User: The target is [ribosomal protein bS18]-alanine N-acetyltransferase from Synechococcales.

Target sequence: MVTGPAPLSLSDLAACLQLDQQALGGLWTESQWRTELQEASRPGVGLWQGEALVAMACGWLILDELHITVVAVDPQWRRLGLGQQVLAALLAEARGRAASRATLEVATGNGAARGLYARFGFRDAGIRRGYYRSGEDALIQWLDLRT

Starting antibody Fv, with heavy (HC) and light (LC) chains each numbered sequentially: VH: EVQLQESGPSLVKPSQTLSLTCSVTGDSVTSSVWSWIRKFPGNKLEYMGYISGDGSTVYHPSLKSRISITRDTSKNQYYLQLNSVTTEDTATYYCARGSLDYWGQGTSVTVSS VL: DIVLTQSPATLSVTPGDSVSLSCRASQSVIFRLHWYQQKSHESPRLLIKYIDELASGIPSRFSGSGSGTDFTLSINSVETEDFGMYFCQQRGSQPLTFGGGTKLEIK

Backbone model:
């Protein structure tokens, strides 16, 4: 039933916008998503149920680092391992491009996301106080991709 | 131990093509990201671009129309080609690996008639 | 392009002094700010990654701090081998950019 993971492309723009709204509350505008889906240095992967995008993970490859920017799962499809699947696929893409490290920011209070990242071996690297509009701190984490 | 060494001409005439080689030992050019950086007179550093392990490239936008970074996996080398040089391309050119943790010695290039 | 402004341009000190070097970004780079040392006739050397992580082999007298747009490199008890140029670099946005440098020189 769920198909993928497979690369996101510009033809997935509407699906990415919809999932972004449903899972993240609208992280990026249509113009920003168009840029994300057109740039070769900005990989994204998705999982589909039929024509519906139900999970995605996106990042920016800058030099030898994958900057993970999005991990999103449709609320109706959570707790089925889809976040783990899309993240694993994104990391594999980065390894194929010789990235040595993946990094991310996560709200300090986001236990579900932190639990996911801990299963991959992400380690704490610092805190950015007041990073989010809510005033919540961001936890900085990274993963060594060379091991 | 990873070592990088730049080689190429020290003098290039305006409008010509600058070609530099980075020779790599202690690592494979397919197993990391490989960069070119230059330092202008006056100590300004400019990141020029890189080639990934899969052969894909990323270039500084201001150089995109005239830069090419390539590699030869059998020689374990990667290359910089910069077309249509002017005196403003006079700089010391460095090759570097990965997170820019290993750098070559640098090679000084003067563009002058 | 993200502009990194380093100050002061030159800092004259006596060995044993403690110093701080500033790097200010025109936009937030969050935590993707790195520091390099370049001594005369040498290649740049990575000192600090990601604001405050010392690179391999770098003495503990070096430290980094800051966030978002304002960053500091500190050297506790400067040694004679520390004189030279110091550059910050951001990797938060393409193109990658360097600061203009701070020269640390003997007084």
């Amino acid at each position: 039933m769920v198909t993928g993971p497979a690369p996101l492309s510009l033809s997935d723009l509407a699906a990415c916008l919809q999932l972004d709204q449903q899972a993240l509350g609208g992280l990026w505008t249509e113009s920003q998503w168009r840029t994300e889906l057109q740039e070769a240095s900005r990989p994204g992967v998705g999982l589909w149920q039929g024509e519906a995008l139900v999970a995605m993970a996106c990042g920016w490859l800058i030099l030898d680092e994958l900057h993970i920017t999005v991990v999103a799962v449709d609320p109706q499809w959570r707790r089925l391992g889809l976040g783990q699947q899309v993240l694993a696929a994104l990391l594999a893409e980065a390894r194929g491009r010789a990235a040595s490290r993946a990094t991310l920011e996560v709200a300090t209070g986001n236990g579900a996301a932190r639990g996911l990242y801990a299963r991959f071996g992400f380690r704490d690297a610092g805190i950015r106080r007041g990073y989010y509009r809510s005033g919540e701190d961001a936890l900085i984490q990274w993963l060594d991709l060379r091991t | 131990e990873v070592q990088l060494q730049e080689s190429g001409p020290s003098l290039v005439k305006p409008s010509q093509t600058l070609s530099l080689t980075c020779s790599v030992t202690g690592d494979s050019v397919t197993s990391s990201v490989w960069s070119w950086i230059r330092k202008f007179p006056g100590n300004k550093l400019e990141y020029m671009g890189y080639i990934s392990g899969d052969g894909s490239t990323v270039y500084h936008p201001s150089l995109k129309s005239r830069i090419s970074i390539t590699r030869d996996t059998s020689k374990n080398q990667y290359y910089l080609q910069l077309n249509s040089v002017t005196t403003e391309d006079t700089a010391t050119y460095y090759c570097a690996r990965g997170s820019l943790d290993y750098w070559g010695q640098g090679t000084s290039v003067t563009v002058s008639s | 392009d993200i502009v990194l402004t380093q100050s002061p341009a030159t800092l004259s000190v006596t060995p044993g002094d403690s110093v701080s070097l500033s790097c200010r970004a025109s936009q937030s780079v969050i935590f993707r700010l790195h520091w390099y040392q370049q001594k005369s006739h040498e290649s740049p050397r990575l000192l600090i990654k990601y604001i405050d992580e010392l690179a391999s082999g770098i003495p503990s007298r070096f430290s980094g701090s800051g966030s978002g747009t304002d960053f500091t490199l500190s050297i506790n008890s400067v040694e004679t081998e520390d004189f030279g140029m110091y550059f910050c670099q951001q990797r938060g946005s393409q193109p990658l950019t360097f600061g203009g440098g701070t020269k640390l020189e003997i007084k």

Advisor: The structures here are computed, so every effect on binding is a prediction, not a measurement.

User: LC Ile30 contacts target Arg128 and Tyr131, LC Arg91 rests on target Leu63, and LC Ser93 and Gln94 graze target Ile62. Should I expect LC I30D/R91L/S93T/Q94L to leave binding intact, or change it?

Advisor: Leave it about intact, by prediction, so the start remains the reference. LC Asp30 forms a salt bridge with target Arg128 but sits near target Glu105, so attraction and repulsion may cancel. LC Leu94 packs against target Ile62, while LC Leu91 makes little contact.

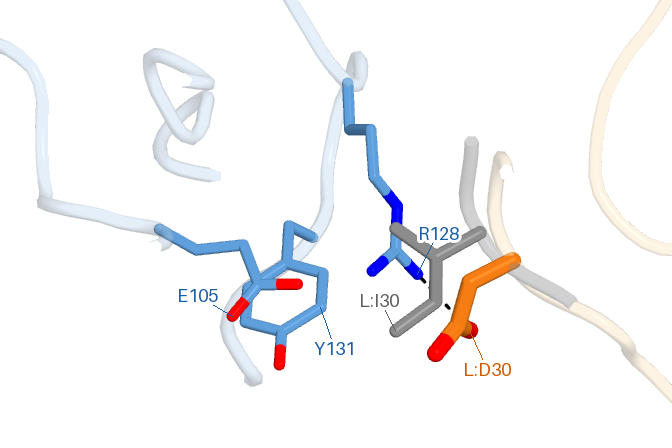
LC I30D near target Glu105, Arg128 and Tyr131, with the old side chain gray, the new one orange and target residues blue. Throughout, dashed lines are the polar contacts of just the one model drawn; the text goes by what most predictions agree on, which may be fewer bonds.

User: LC Arg32 bonds to target Glu65, His67, Thr103 and Glu105, and LC Tyr50 to target Glu65. LC Ile51 and Gly92 are peripheral. Does LC R32A/Y50L/I51V/G92N do anything to binding?

Advisor: Yes, it greatly weakens predicted binding, and no reliable complex emerges. Removing both partners of target Glu65 probably dismantles a polar network.

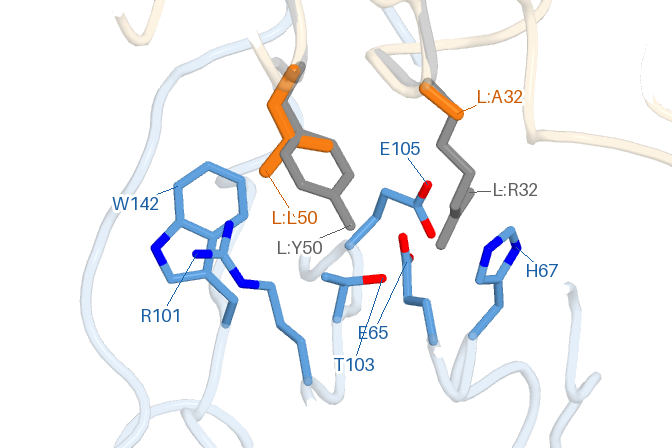
LC Y50L/R32A, overlaid on the reference pose, near target Glu65, His67 and Glu105.

User: HC Val33 lies against target Leu63 and Asp64, and the HC Ser99 backbone bonds to that aspartate. LC Tyr50 contacts target Glu65 and Arg101, and LC Gly92 skims target Trp60. Sort HC V33A/S99E with LC Y50V/G92V: stronger binder, weaker binder, or no change.

Advisor: A much weaker binder, as modeled. HC Glu99 pairs with target Arg101 but brings negative charge beside target Asp64, and LC Val50 loses the tyrosine's contacts. Either could be responsible.

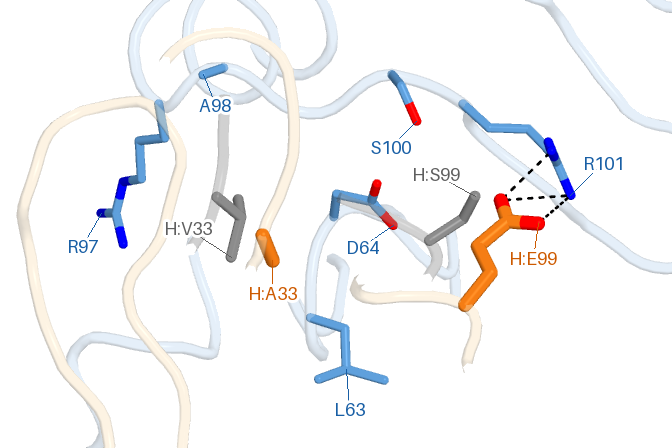
HC V33A/S99E near target Leu63, Asp64 and Arg101.

User: HC Tyr50 hydrogen-bonds to the backbone of target Leu63. LC Tyr50 bonds to target Glu65, LC Ile51 brushes target Arg128, and LC Glu53 pairs with target Arg101. Does HC Y50W with LC Y50N/I51Y/E53L enhance binding?

Advisor: No, it reduces predicted binding. HC Trp50 still packs and LC Tyr51 bonds to target Arg128, but that apparently cannot repay two lost tyrosine hydrogen bonds and a salt bridge.

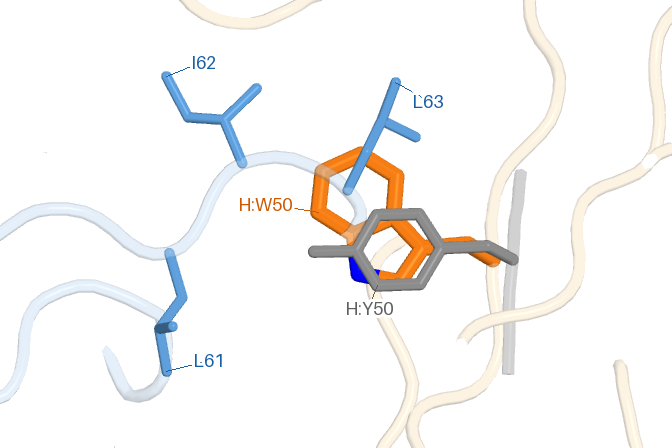
HC Y50W beside target Leu61, Ile62 and Leu63.

User: HC Val33 and Ser99 both meet target Asp64, LC Phe31 covers target Thr103, Glu105 and Ile140, and LC Glu53 pairs with target Arg101. Should I expect HC V33E/S99M with LC F31V/E53F to preserve binding, or change it?

Advisor: Change it, much for the worse, with no dependable pose predicted. A glutamate beside target Leu63 and Asp64 could suffer both burial and repulsion, though the other changes may contribute.

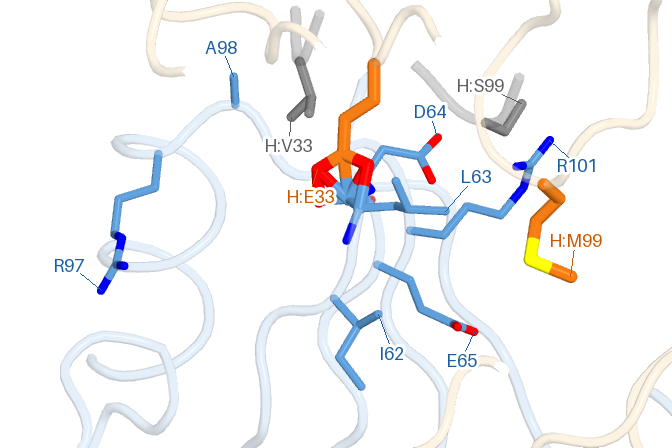
HC V33E/S99M near target Leu63, Asp64 and Arg101.

User: HC Ser32 only grazes target Ala98, and HC Ser35 target Leu63. Does HC S32T/S35A do anything at all?

Advisor: Yes, it weakens modeled binding. Neither new residue makes much contact, and the HC Ser99 backbone bond to target Asp64 disappears. The neutral first mutant loses that bond too, so the contacts leave this unexplained.

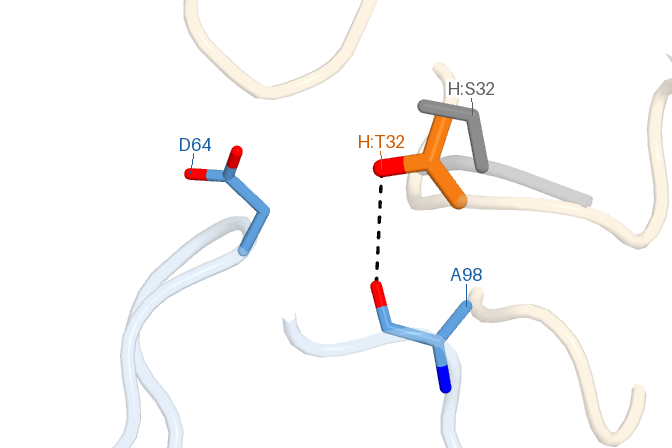
HC S32T near target Asp64 and Ala98.

User: HC Val58 has no stable contact. LC Ile30 meets target Arg128 and Tyr131, LC Arg91 target Leu63, and LC Gln94 just reaches target Ile62. Is HC V58T with LC I30D/R91L/Q94N stronger, weaker or unchanged?

Advisor: Essentially unchanged in the prediction, so the reference stays. LC Asp30 again sits between target Arg128 and Glu105, probably a wash, and the other new residues contribute little contact.

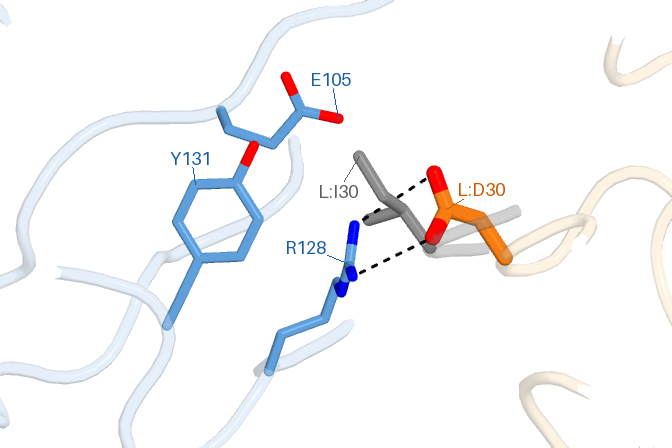
LC I30D with target Glu105, Arg128 and Tyr131.

User: LC Arg91 rests on target Leu63, and LC Gln94 skims target Ile62. Does LC R91Q/Q94L enhance binding?

Advisor: Yes, it enhances predicted binding and becomes the reference. LC Gln91 keeps the Leu63 contact and hydrogen-bonds to target Asp64 and the Ile62 backbone, while LC Leu94 packs against that isoleucine. The neutral first mutant also has Leu94, which hints that the glutamine's amide matters, though neither change is tested alone.

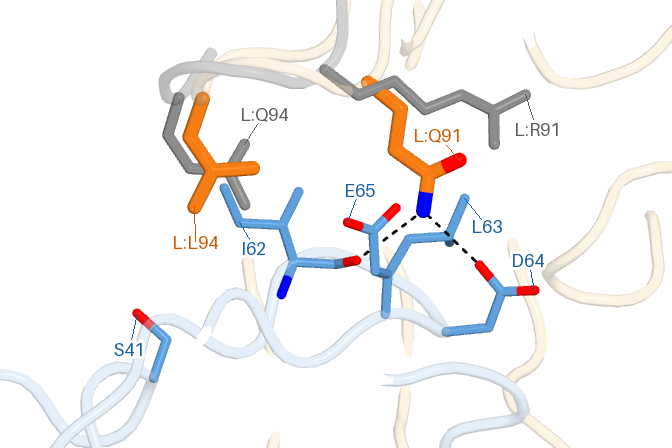
LC R91Q/Q94L along target Ile62, Leu63 and Asp64.

User: LC Phe31 covers target Thr103 and Ile140, and LC Arg32 bonds to target Glu65, His67 and Thr103. HC Val58 and LC Gly92 are marginal. Should I expect HC V58D with LC F31I/R32K/G92A to leave binding intact, or change it?

Advisor: Leave it about intact in the model, so nothing carries forward. LC Lys32 keeps those bonds, suggesting either cation can serve. LC Ile31 retains target Ile140, and HC Asp58 finds no partner.

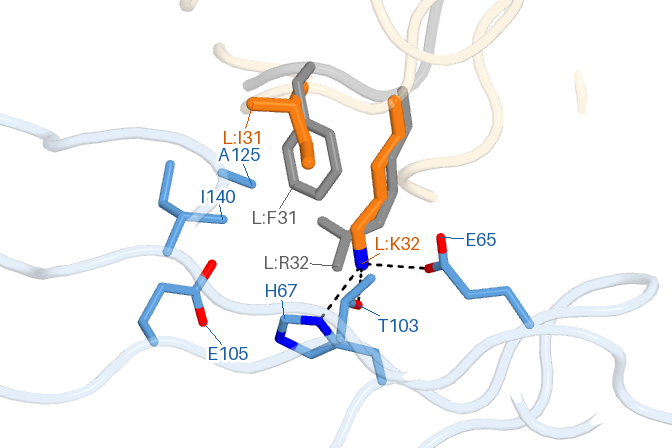
LC R32K/F31I near target Glu65, His67, Thr103 and Ile140.

User: LC Ile30 lies against target Arg128, and LC Phe31 against target Thr103 and Ile140. HC Ser56 brushes target Arg97, and LC Ser93 target Ile62. Does HC S56T with LC I30S/F31I/S93N affect binding?

Advisor: Yes, it strengthens predicted binding, and this is the new reference. LC Asn93 settles against target Trp60, and LC Arg32 regains its salt bridge with target Glu105. The smaller LC Ser30 and Ile31 may give that arginine room, but no single change can be credited.

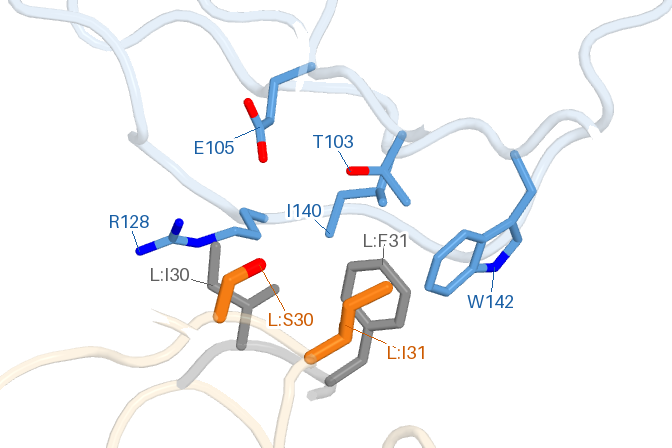
LC I30S/F31I near target Glu105, Arg128 and Ile140.

User: HC Tyr50 packs against target Leu63 and bonds to its backbone, while LC Leu94 contacts target Ile62. Sort HC Y50H with LC L94I: stronger, weaker, or no change.

Advisor: A weaker binder, by prediction. Both new residues still pack, but HC His50 lacks the backbone hydrogen bond, probably because it is too short. LC Asn93 also leaves target Trp60.

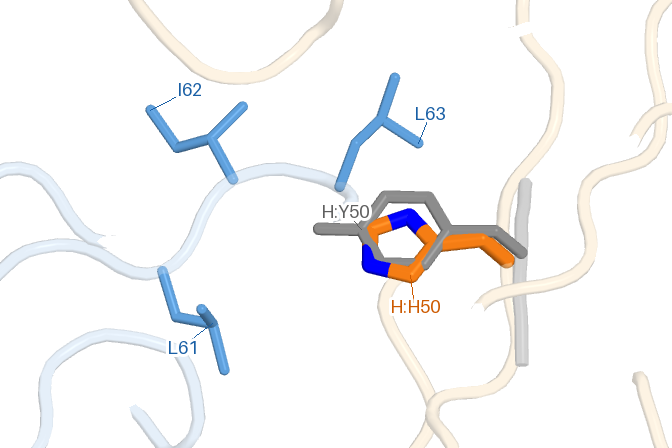
HC Y50H beside target Leu61, Ile62 and Leu63.

User: HC Ser52 and Asp54 contact target Arg97, the aspartate through a salt bridge. HC Gly98 grazes target Leu63, and LC Tyr50 bonds to target Glu65. Does HC S52G/D54S/G98D with LC Y50F enhance binding?

Advisor: No, modeled binding falls. The Arg97 salt bridge goes, and LC Phe50 packs without a hydroxyl for target Glu65. HC Asp98 pairs with target Arg146 but crowds target Asp64. These costs probably add up.

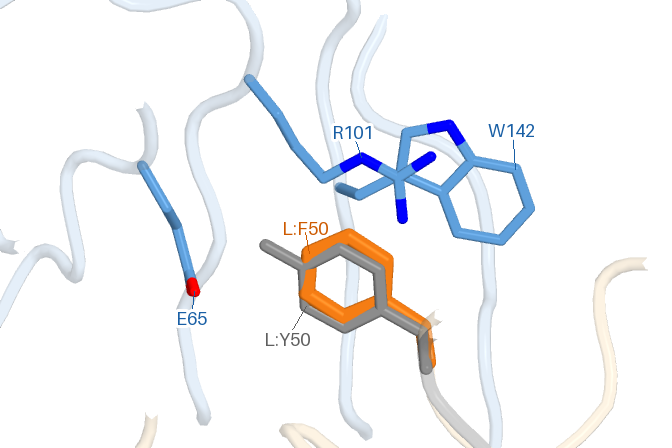
LC Y50F near target Glu65, Arg101 and Trp142.

User: HC Thr30 and Ser32 skim target Ala98, HC Gly53 bonds backbone to backbone with target Arg97, and LC Ser30 brushes target Glu105, Arg128 and Ile140. Should I expect HC T30Y/S32G/G53F with LC S30Y to preserve binding, or change it?

Advisor: Change it, with a large predicted loss. The new rings find little to touch, and the Arg97 backbone bond disappears, as does LC Gln91's bond to target Asp64. Bulk at HC position 53 may prevent a close approach.

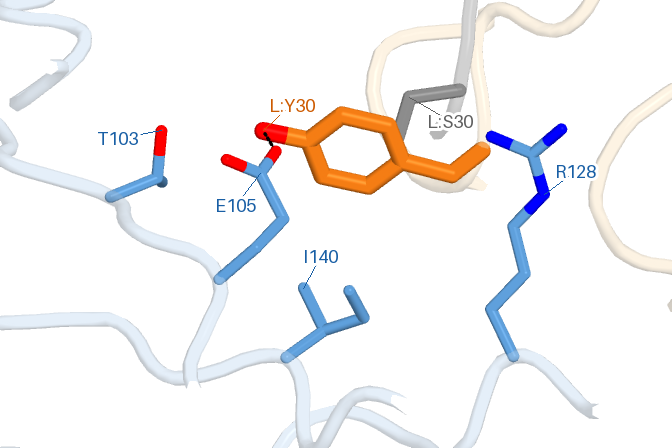
LC S30Y near target Glu105, Arg128 and Ile140.

User: HC Tyr50 bonds to target Leu63, and LC Tyr50 to target Glu65. HC Thr56 grazes target Arg97, and LC Leu94 rests on target Ile62. Does HC Y50G/T56V with LC Y50F/L94P do anything to binding?

Advisor: Yes, it sharply weakens predicted binding. HC Gly50 loses contact and LC Phe50 cannot bond to target Glu65. That likely outweighs the packing of HC Val56 on target Ala40 and LC Pro94 on target Trp60 and Ile62.

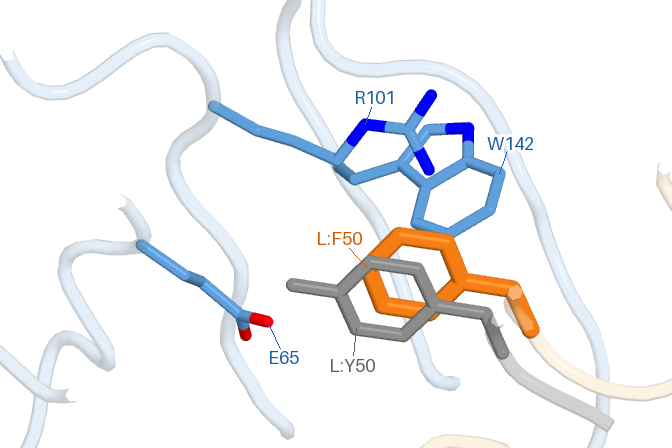
LC Y50F with target Glu65, Arg101 and Trp142.

User: LC Tyr50 contacts target Glu65 and Arg101, and LC Glu53 pairs with that arginine. HC Gly98 and LC Gly92 lie near target Leu63 and Ile62, respectively. Is HC G98Y with LC Y50V/E53R/G92H stronger, weaker or unchanged?

Advisor: Far weaker by prediction, with no trustworthy pose. Plausibly, LC Arg53 repels target Arg101, the tyrosine is missed, and rings fit poorly where the glycines sit.

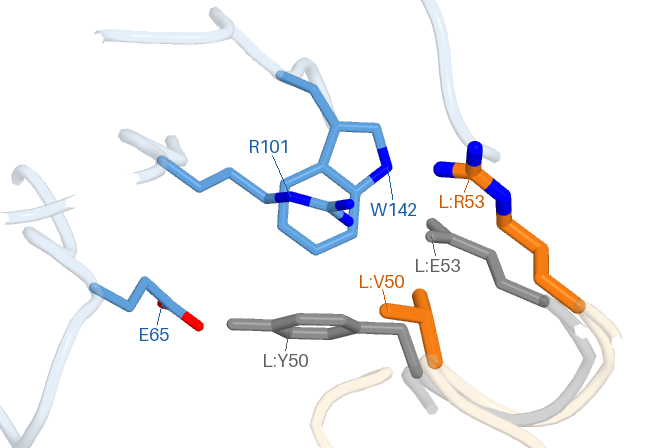
LC Y50V/E53R, overlaid on the reference pose, near target Glu65, Arg101 and Trp142.

User: HC Ser32 brushes target Ala98, and HC Val58 has no lasting contact. LC Gly92 skims target Trp60 and Ile62, and LC Leu96 rests on target Leu63. Does HC S32A/V58D with LC G92A/L96V enhance binding?

Advisor: Yes, predicted binding improves, making this the reference. HC Asp58 hydrogen-bonds to target Ser41 despite nearby Glu39, and LC Val96 keeps the Leu63 contact. HC Tyr50 shifts its backbone bond to target Leu61, while LC Arg32 releases target Glu65. Since HC V58D and LC G92A also occur in a neutral mutant, the gain may depend on the combination.

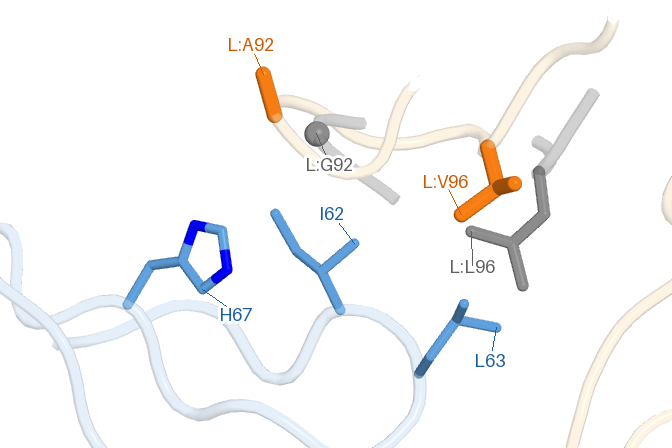
LC L96V/G92A near target Ile62, Leu63 and His67.

User: Which design is best overall?

Advisor: That last mutant, predicted to bind far better than the start, with a confidently modeled interface. It carries HC S32A/S56T/V58D and LC I30S/F31I/R91Q/G92A/S93N/Q94L/L96V.

Final sequence: VH: EVQLQESGPSLVKPSQTLSLTCSVTGDSVTSAVWSWIRKFPGNKLEYMGYISGDGTTDYHPSLKSRISITRDTSKNQYYLQLNSVTTEDTATYYCARGSLDYWGQGTSVTVSS VL: DIVLTQSPATLSVTPGDSVSLSCRASQSVSIRLHWYQQKSHESPRLLIKYIDELASGIPSRFSGSGSGTDFTLSINSVETEDFGMYFCQQQANLPVTFGGGTKLEIK

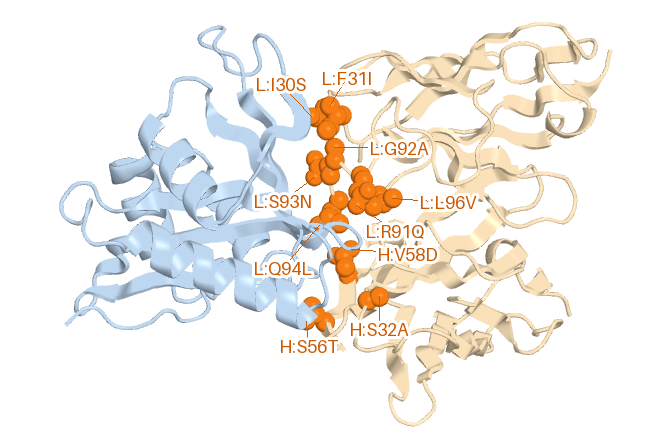
The final complex, with the target pale blue, the binder pale orange and side chains that differ from the start as orange spheres.

User: What does this target want from a binder?

Advisor: The predictions favor enclosing target Ile62 and Leu63 with nonpolar side chains, here HC Val33, Tyr47 and Leu100 and LC Leu94 and Val96, while HC Tyr50 and LC Gln91 hydrogen-bond to the nearby target backbone.

They favor a cation at LC position 32 for target Thr103 and the neighboring glutamates, and tyrosine at LC position 50 for target Glu65. Modest side chains suit LC positions 30 and 31, and HC Gly53 and Asp54 suit target Arg97.

They disfavor acids beside target Asp64, a positive charge facing target Arg101, rings in place of interface glycines, and replacing either chain's Tyr50. Every mutant has several changes, so these preferences remain inferences.